# Redesigning a Helical Binder Against a Telomere Protein, One Replacement at a Time

## The target and the starting design

The target is telomeric repeat-binding factor 2-interacting protein 1 from Anoplura, the sucking lice; the chain used may be only one domain of it. Relatives of this protein, often called Rap1, are known for their role at telomeres, the ends of chromosomes.

Target sequence: MNSNQNIKSKREEEKEISKGYTLEEDVAIVNYITDKKRYLHASGIQVWKNAEKIKICPGRSYLSMKERYRKTILKNIKSYKIDKNLICKILEFQRATQAGKRIIRLKELQS

The binder is a small helical protein of 85 residues.

Starting design: MSEEEERRRKKREILELIQEALRLLFEEFESGKFISDEEYEEFMVILSKEGEKLYENPIDPEEEIRKLKEILRKIREKRRQRRQQ

The predicted pose of the binder on its target:
């Protein structure tokens, strides 16, 4: 009886979705958003649908990646290898976009 | 015609101009780009700052209205030009 153990797939990573994004996934999002000034479009959905289409994070939906960027990556943006001036532009633009979203929803001005 | 009533109407016009310009900018992201990345970045920052100023009494509301109308005109012209490409 010849038992031949195939070790080619030992350590197959079952996707660990239990806790959230891995560092590799976060770096993929950072590289994607900083390339071609995509951070300018991060408040919309098309840039994230493209990220999903080209599978920068296989298995992650476009909404999941957008939320990961907005809630977590931006808060830790200085920990990534990004030019300091670019970090400032990304943060300024994020603030402007959030302010713009609030302004659009105003129905009356306080007197 | 009360002066307060006129002031409220001018502030409402300023708000509506800002909102229309922002709506056009956000709408174009959903459907595609009509304006350069540089111009988009510039207009978003300007309009957001103008919106934050609405919590203050404007020093010259007619000048703010004129400035915003010109910004809106530029956005609409860029939108038209991009659709011709």
């Amino acid at each position: 009886m010849n038992s031949n153990q195939n070790i080619k797939s030992k350590r197959e990573e079952e996707k660990e979705i239990s806790k959230g994004y891995t560092l590799e996934e976060d770096v993929a999002i950072v590289n994607y958003i900083t390339d071609k000034k995509r951070y300018l479009h991060a408040s919309g959905i098309q840039v994230w649908k493209n990220a999903e289409k080209i599978k920068i994070c296989p298995g992650r939906s476009y909404l999941s990646m957008k939320e990961r960027y907005r809630k977590t990556i931006l808060k830790n943006i200085k920990s990534y290898k990004i030019d300091k001036n670019l970090i400032c532009k990304i943060l300024e633009f994020q603030r402007a976009t959030q302010a713009g979203k609030r302004i659009i929803r105003l129905k009356e001005l306080q007197s | 015609m009360s002066e307060e009533e006129e002031r409220r109407r001018k502030k409402r016009e300023i708000l509506e101009l800002i909102q229309e310009a922002l709506r056009l900018l956000f709408e174009e992201f959903e459907s595609g780009k009509f304006i350069s990345d540089e111009e988009y970045e510039e207009f978003m920052v300007i309009l957001s700052k103008e919106g934050e100023k609405l919590y203050e009494n404007p020093i010259d509301p007619e000048e703010e209205i004129r400035k915003l109308k010109e910004i809106l005109r530029k956005i609409r012209e860029k939108r038209r030009q991009r659709r011709q490409q």

Every structure and every binding effect described here is computed, not measured.

The binder meets the target through its first two helices and the loop between them. Helix 1 runs along the end of the target chain. Near its start, the binder's Leu15 rests against the target's Leu106 and Leu109, and the side chain of Gln19 hydrogen-bonds to the backbone of Ile103 and Leu106. Further along, Leu22 and Phe26 cover Gly100 and Ile104, and Phe29 reaches the target's Leu40 and His41.

Helix 2 runs back the other way. Its Asp37 hydrogen-bonds to the target's His41, Tyr40 and Met44 lie against Phe93, Ser48 touches Ala96, and Leu54 meets Leu109. The target surface is therefore largely hydrophobic, with basic residues such as Lys101 and Lys107 around it.

Each trial below makes one replacement in the best design so far. Before reading on from each heading, try to guess the result.

## Trial 1: glutamine 19 to glutamate

This trial changes glutamine 19 to glutamate, in helix 1, and predicted binding is greatly reduced. The starting design stays the best design so far. Glu19 still touches the target's Ile103 and adds Ile104, but the hydrogen bonds from the old side chain to the backbone of Ile103 and Leu106 are gone. Elsewhere, the binder's Leu15 loses Leu106 and Leu109, and its Glu41 loses Phe93. The likely reason is charge: glutamate is about the size of glutamine, but its negative charge suits a mostly hydrophobic patch poorly.

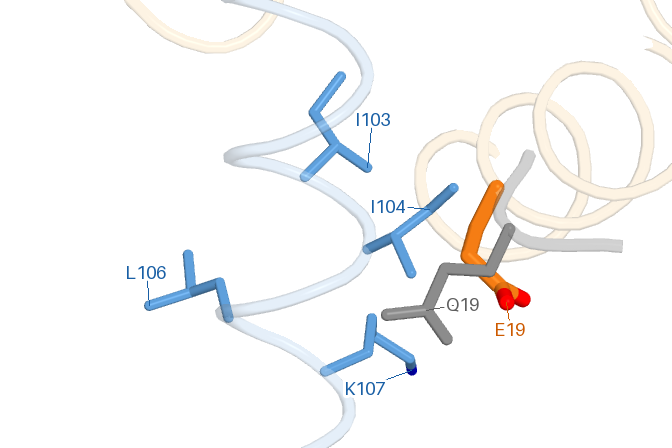
Glutamine 19 to glutamate, with the target's Ile103, Ile104, Leu106 and Lys107; old side chain gray, new one orange, target residues blue. In every panel, a dashed line is a polar contact in that particular model; the text counts only contacts that most of the models share.

## Trial 2: glutamine 19 to leucine

Here glutamine 19 becomes leucine, and computed binding goes down by a large margin, so the starting design is kept. Leu19 touches the target's Ile103, Ile104 and Lys107, more residues than glutamine did. The binder also gains a salt bridge from Glu16 to Lys107 and a contact from Ile18 to Ile103. Against that, the hydrogen bonds of Gln19 disappear, Leu15 again loses Leu106 and Leu109, and Leu22 loses Ile104. A plausible reading is that this position needs some polarity, which leucine lacks.

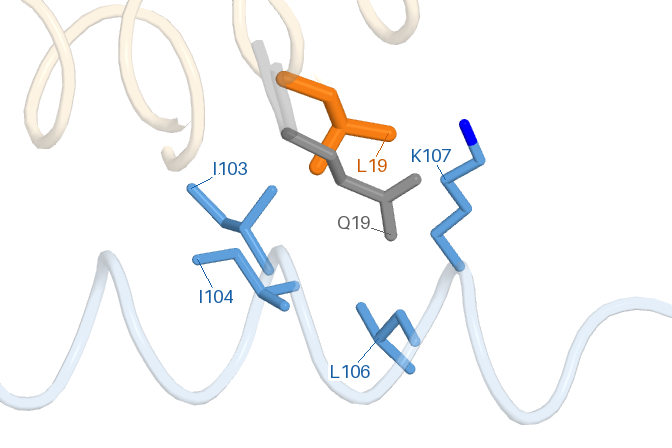
Glutamine 19 to leucine, with the target's Ile103, Ile104, Leu106 and Lys107.

## Trial 3: arginine 23 to glutamate

The replacement of arginine 23 by glutamate, also in helix 1, leaves predicted binding essentially unchanged, and the starting design remains the best so far. Arg23 has only a marginal contact with the target's Ile104. Glu23 sits more firmly against Ile104 and forms a salt bridge with Lys107, a natural pairing of opposite charges. But the binder's Leu15 and Leu54 both lose Leu109, and Gln19 loses its hydrogen bond to the backbone of Leu106. The new attraction is probably offset by these losses.

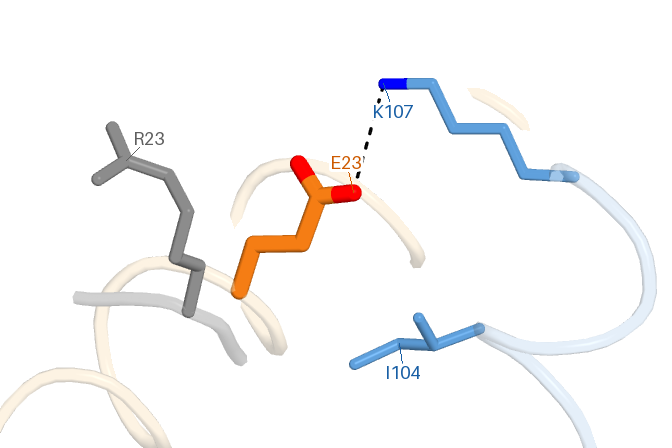
Arginine 23 to glutamate, with the target's Ile104 and Lys107.

## Trial 4: glycine 51 to leucine

Glycine 51, in helix 2, is changed to leucine; the modelled interaction gets much weaker, and the replacement is dropped. Gly51 lies close to the target's Ile103 with almost no contact. Leu51 fills that space, touching Ala99 and Ile103, and the binder's Leu15 gains Ile103. In exchange, Leu15 loses Leu106 and Leu109, and Gln19 loses its hydrogen bond to the backbone of Leu106. The leucine is probably too bulky here, gaining local contact while disturbing helix 1.

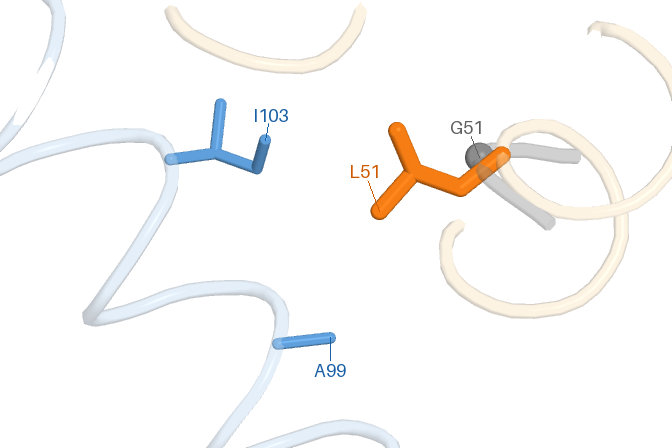
Glycine 51 to leucine, with the target's Ala99 and Ile103; the old binder is laid onto the new pose.

## Trial 5: methionine 44 to serine

With methionine 44 replaced by serine, in helix 2, there is a large predicted loss, and the starting design carries on. Met44 lies against the target's Phe93 and Thr97. For the serine variant the model finds no placement it can trust, so there are no new contacts to read. Serine is short and polar, and it probably cannot replace the hydrophobic cover that methionine gives Phe93.

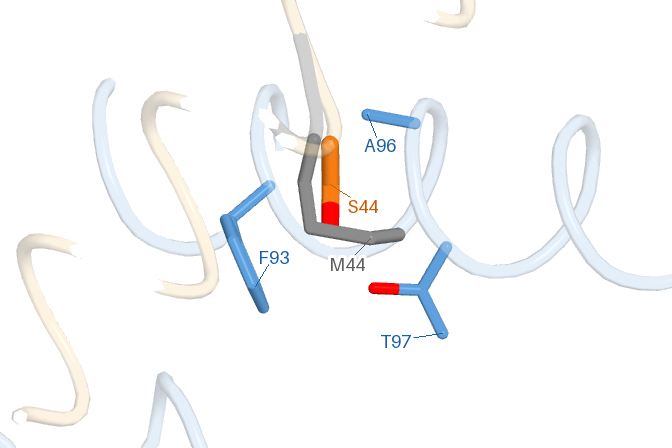
Methionine 44 to serine, with the target's Phe93, Ala96 and Thr97; the variant is laid onto the earlier design's pose.

## Trial 6: leucine 22 to arginine

Leucine 22, in the middle of helix 1, becomes arginine, and predicted binding is sharply reduced. The starting design is still the best so far. Leu22 covers the target's Gly100, Ile103 and Ile104. The arginine variant has no reliable modelled pose. The simplest inference is that a positive charge does not belong against two isoleucines, with the target's own Lys101 and Arg102 close by.

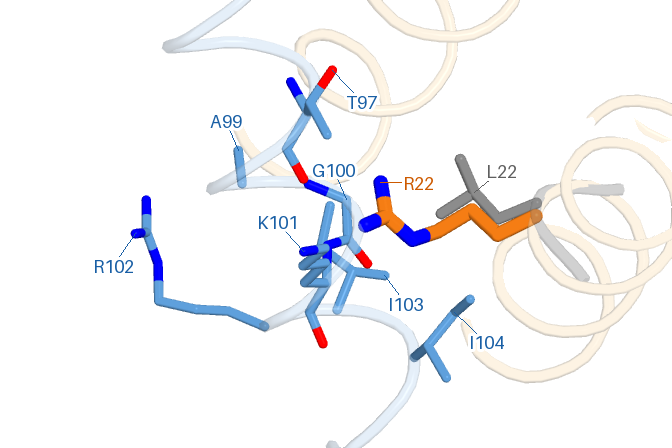
Leucine 22 to arginine, with the target's Thr97, Ala99, Gly100, Lys101, Arg102, Ile103 and Ile104; the variant is laid onto the earlier design's pose.

## Trial 7: glutamine 19 to serine

In this trial glutamine 19 becomes serine. Computed binding barely moves, and the starting design is kept. Ser19 loses both hydrogen bonds and the contact with the target's Ile103, touching Lys107 instead. The binder's Leu15 swaps Leu106 and Leu109 for Lys107, Ile18 gains Ile103, and Leu54 loses Leu109.

This result corrects an easy conclusion from the earlier trials at this position. Losing the hydrogen bonds cannot alone explain why glutamate and leucine do so badly, because serine loses them too. What glutamine and serine share is being polar and uncharged, which may be what matters.

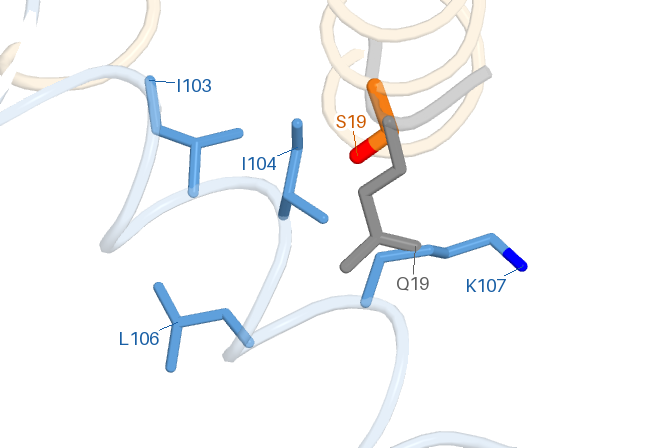
Glutamine 19 to serine, with the target's Ile103, Ile104, Leu106 and Lys107.

## Trial 8: valine 45 to aspartate

Valine 45 in helix 2 is replaced by aspartate, and the modelled interaction becomes far weaker. The best design so far does not change. Val45 sits at the edge of the interface, lightly touching the target's Glu92 and Ala96. Aspartate leaves the model without a dependable pose. Like charges repel, so an acid placed beside Glu92 is a likely cause.

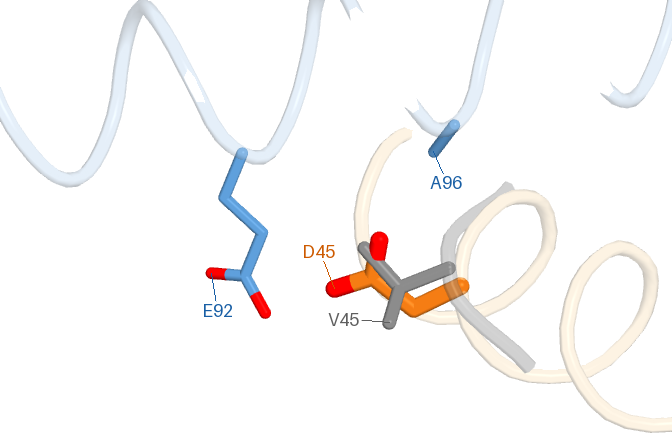
Valine 45 to aspartate, with the target's Glu92 and Ala96; the variant is laid onto the earlier design's pose.

## Trial 9: glycine 51 to lysine

Glycine 51 is now changed to lysine, with another large predicted loss, and the starting design stays in place. No trustworthy pose emerges, so the new contacts are unknown. Lysine, like leucine before it, puts a long side chain where glycine has none, and size is the likely common problem. Its positive charge, near the target's Arg102, may add to the trouble.

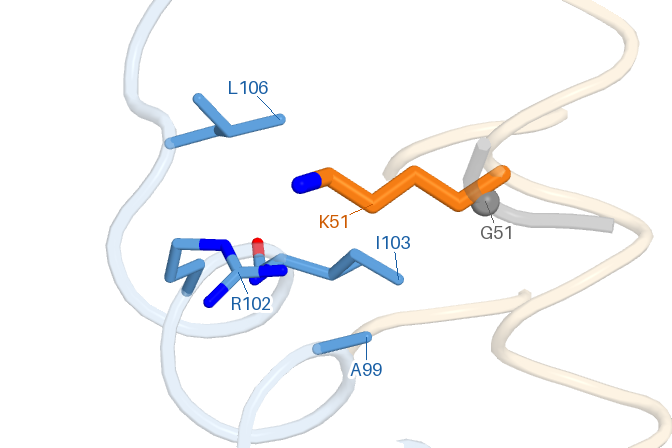
Glycine 51 to lysine, with the target's Ala99, Arg102, Ile103 and Leu106; the variant is laid onto the earlier design's pose.

## Trial 10: glutamate 30 to phenylalanine

Glutamate 30, near the end of helix 1, becomes phenylalanine, and predicted binding is about the same. The starting design is retained. Glu30 only grazes the target's Gly44, while Phe30 makes a fuller contact with it. The binder's Glu41 loses Phe93 at the same time. Glycine has no side chain for an aromatic ring to grip, which may be why the larger residue brings so little.

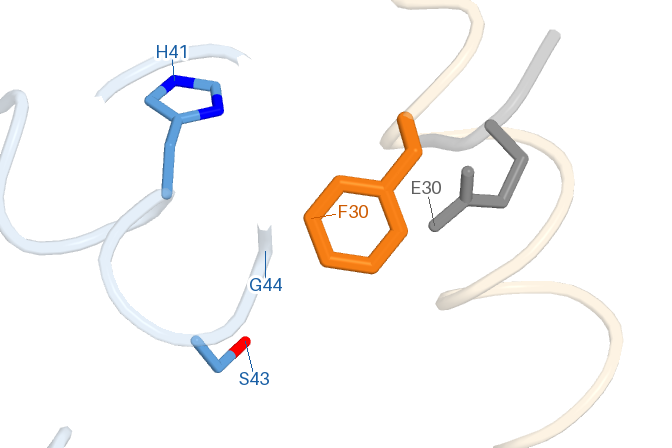
Glutamate 30 to phenylalanine, with the target's His41, Ser43 and Gly44; the old binder is laid onto the new pose.

## Trial 11: tyrosine 55 to alanine

Tyrosine 55, late in helix 2, is changed to alanine, and predicted binding is improved. This variant becomes the best design so far, and later trials build on it. Tyr55 has only a slight contact with the target's Leu106, and Ala55 has no steady contact at all. The one gain is elsewhere, where the binder's Met44 now reaches Ala96. These contacts do not fully explain the improvement; perhaps a bulky aromatic residue is simply a poor fit at this spot.

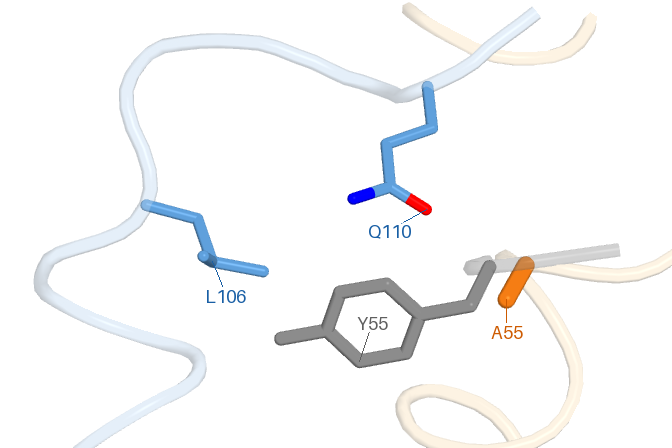
Tyrosine 55 to alanine, with the target's Leu106 and Gln110.

## Trial 12: leucine 22 to phenylalanine

Leucine 22 becomes phenylalanine, in the design that already carries Ala55. Computed binding goes up again, and the variant with both replacements is now the best design so far. Phe22 touches the same target residues as Leu22: Gly100, Ile103 and Ile104. The binder's Met44 gains Thr97, while Ser48 loses a hydrogen bond from its side chain to the backbone of Ala96. Since the partners at position 22 are the same, the likely benefit is size, with a larger hydrophobic side chain covering the isoleucines better.

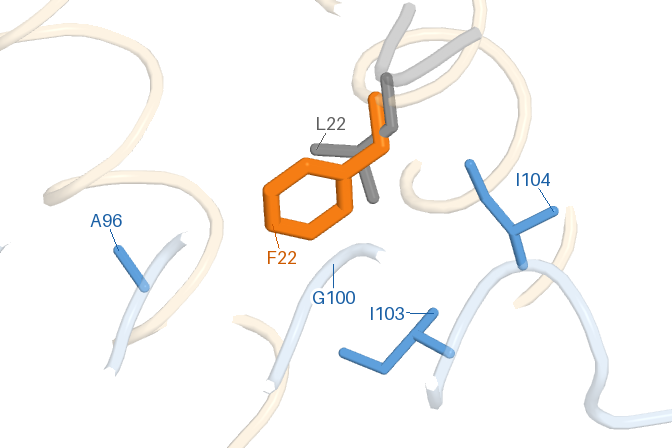
Leucine 22 to phenylalanine, with the target's Ala96, Gly100, Ile103 and Ile104.

## Trial 13: leucine 54 to alanine

Replacing leucine 54 with alanine, in helix 2, gives no real change in predicted binding, so the best design so far keeps its leucine. Leu54 touches the target's Leu109, and Ala54 is too short to hold on to it. The binder's Lys11 also loses Leu109, Leu15 loses Leu106, and Gln19 gains Ile104 but loses its hydrogen bond to the backbone of Leu106. That so many losses cost so little suggests that contacts at this end of the target add little to the prediction.

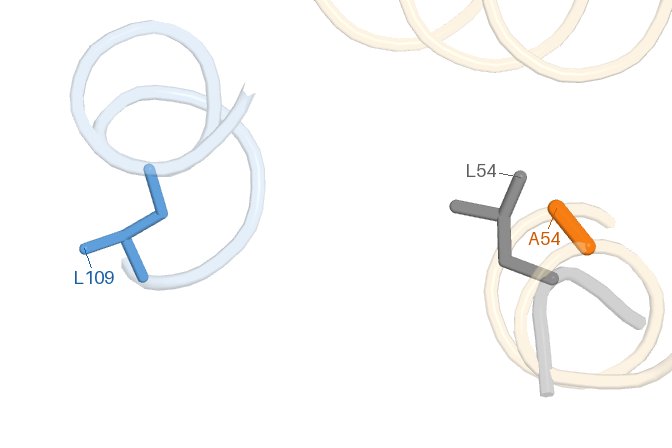
Leucine 54 to alanine, with the target's Leu109.

## Trial 14: phenylalanine 22 to glutamine

Phenylalanine 22 is exchanged for glutamine, and the modelled interaction gets much weaker. Phe22 stays in the best design so far. The contacts with the target's Gly100, Ile103 and Ile104 can no longer be placed with confidence. Glutamine is a fairly long side chain, but it is polar, and that is probably what fails against this hydrophobic surface.

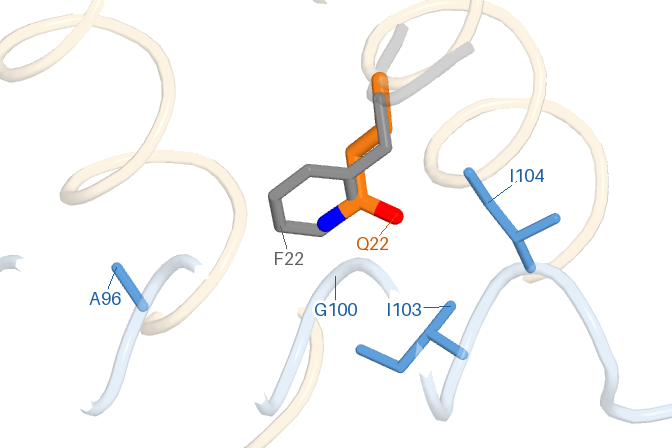
Phenylalanine 22 to glutamine, with the target's Ala96, Gly100, Ile103 and Ile104; the variant is laid onto the earlier design's pose.

## Trial 15: methionine 44 to tyrosine

Methionine 44 becomes tyrosine, and a large loss is predicted; the methionine is kept. In the best design so far, Met44 touches the target's Phe93, Ala96 and Thr97. Tyrosine yields no reliable pose. It could in principle meet Phe93 ring to ring, but it is bulkier and more rigid than methionine and probably does not fit between these residues.

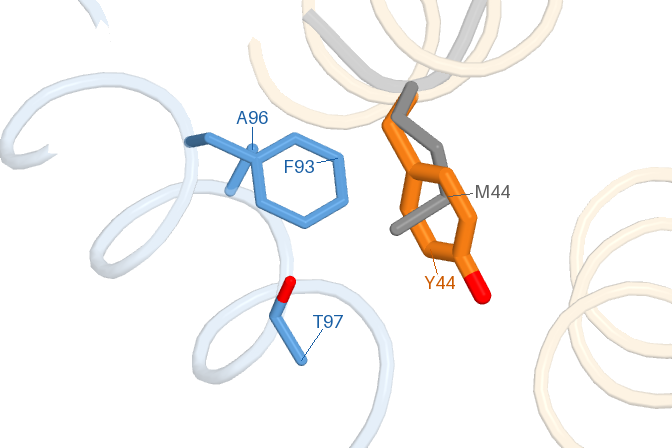
Methionine 44 to tyrosine, with the target's Phe93, Ala96 and Thr97.

## Trial 16: phenylalanine 22 to serine

Phenylalanine 22 is changed to serine, and predicted binding falls heavily, leaving the best design so far as it was. Again the model settles on no dependable pose. Serine is both small and polar, so it likely leaves the target's Ile103 and Ile104 uncovered.

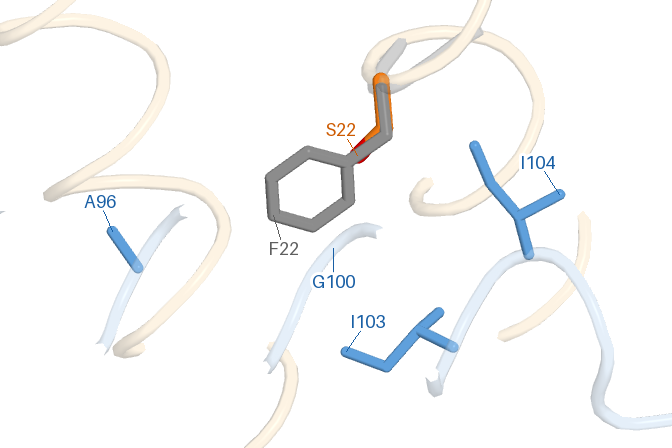
Phenylalanine 22 to serine, with the target's Ala96, Gly100, Ile103 and Ile104; the variant is laid onto the earlier design's pose.

## Trial 17: lysine 11 to leucine

Lysine 11, near the start of helix 1, becomes leucine. Predicted binding is unchanged for practical purposes, and the lysine stays. Both side chains touch the target's Leu109, and the binder's Leu15 gains Glu108 in the variant. Leucine might seem the better partner for another leucine, but lysine's long carbon chain can probably make a similar contact.

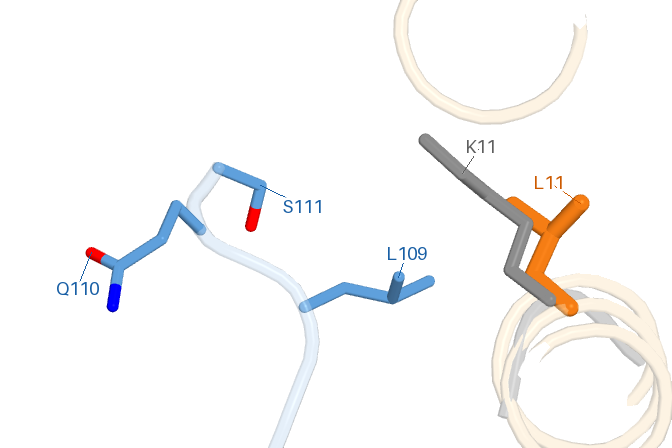
Lysine 11 to leucine, with the target's Leu109, Gln110 and Ser111.

## The final design

The overall best is the starting design with two replacements, tyrosine 55 to alanine and leucine 22 to phenylalanine. Its predicted binding is far better than that of the starting design, and its modelled interface is confident.

Final design: MSEEEERRRKKREILELIQEAFRLLFEEFESGKFISDEEYEEFMVILSKEGEKLAENPIDPEEEIRKLKEILRKIREKRRQRRQQ

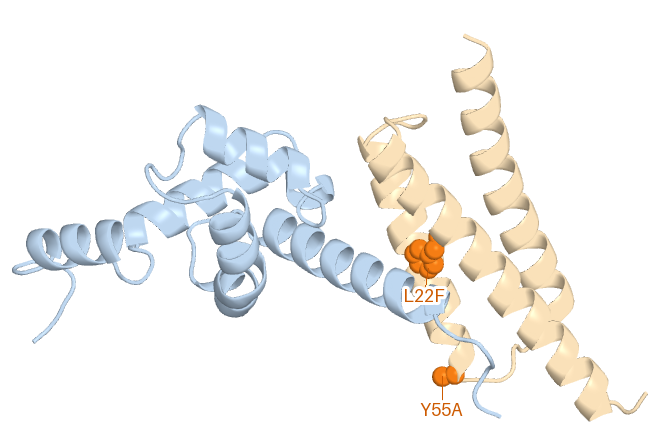
The whole final complex, target pale blue and binder pale orange, with the side chains that differ from the start, Ala55 and Phe22, as orange spheres.

## What this target wants from a binder

The predictions favor a hydrophobic center. Position 22 of the binder faces the target's Gly100, Ile103 and Ile104, and wants a large hydrophobic side chain: phenylalanine is predicted to be better than leucine, while arginine, glutamine and serine all fare badly. Position 44, facing Phe93, Ala96 and Thr97, favors methionine over both small, polar serine and bulky tyrosine.

Around that center, restraint is favored. Position 19 appears to accept an uncharged polar residue, glutamine or serine, but not glutamate or leucine. Position 51 is best left as glycine, since both larger side chains tried there weaken the modelled interaction. Position 55 does better with alanine than with tyrosine, though the contacts do not show clearly why. At position 45, an acid next to the target's Glu92 is best avoided.

Positions 11, 23, 30 and 54 tolerate the single replacement tried at each, so they offer freedom more than predicted gain. Phe26, Phe29, Asp37, Tyr40 and Glu41 of the binder also touch the target in the final model, but none was varied, so their importance is untested.

The broader lesson is that adding contacts is not the same as improving predicted binding. Leucine at position 19 or 51 touches more of the target and does much worse, while alanine at position 55 gives up a slight contact and does better.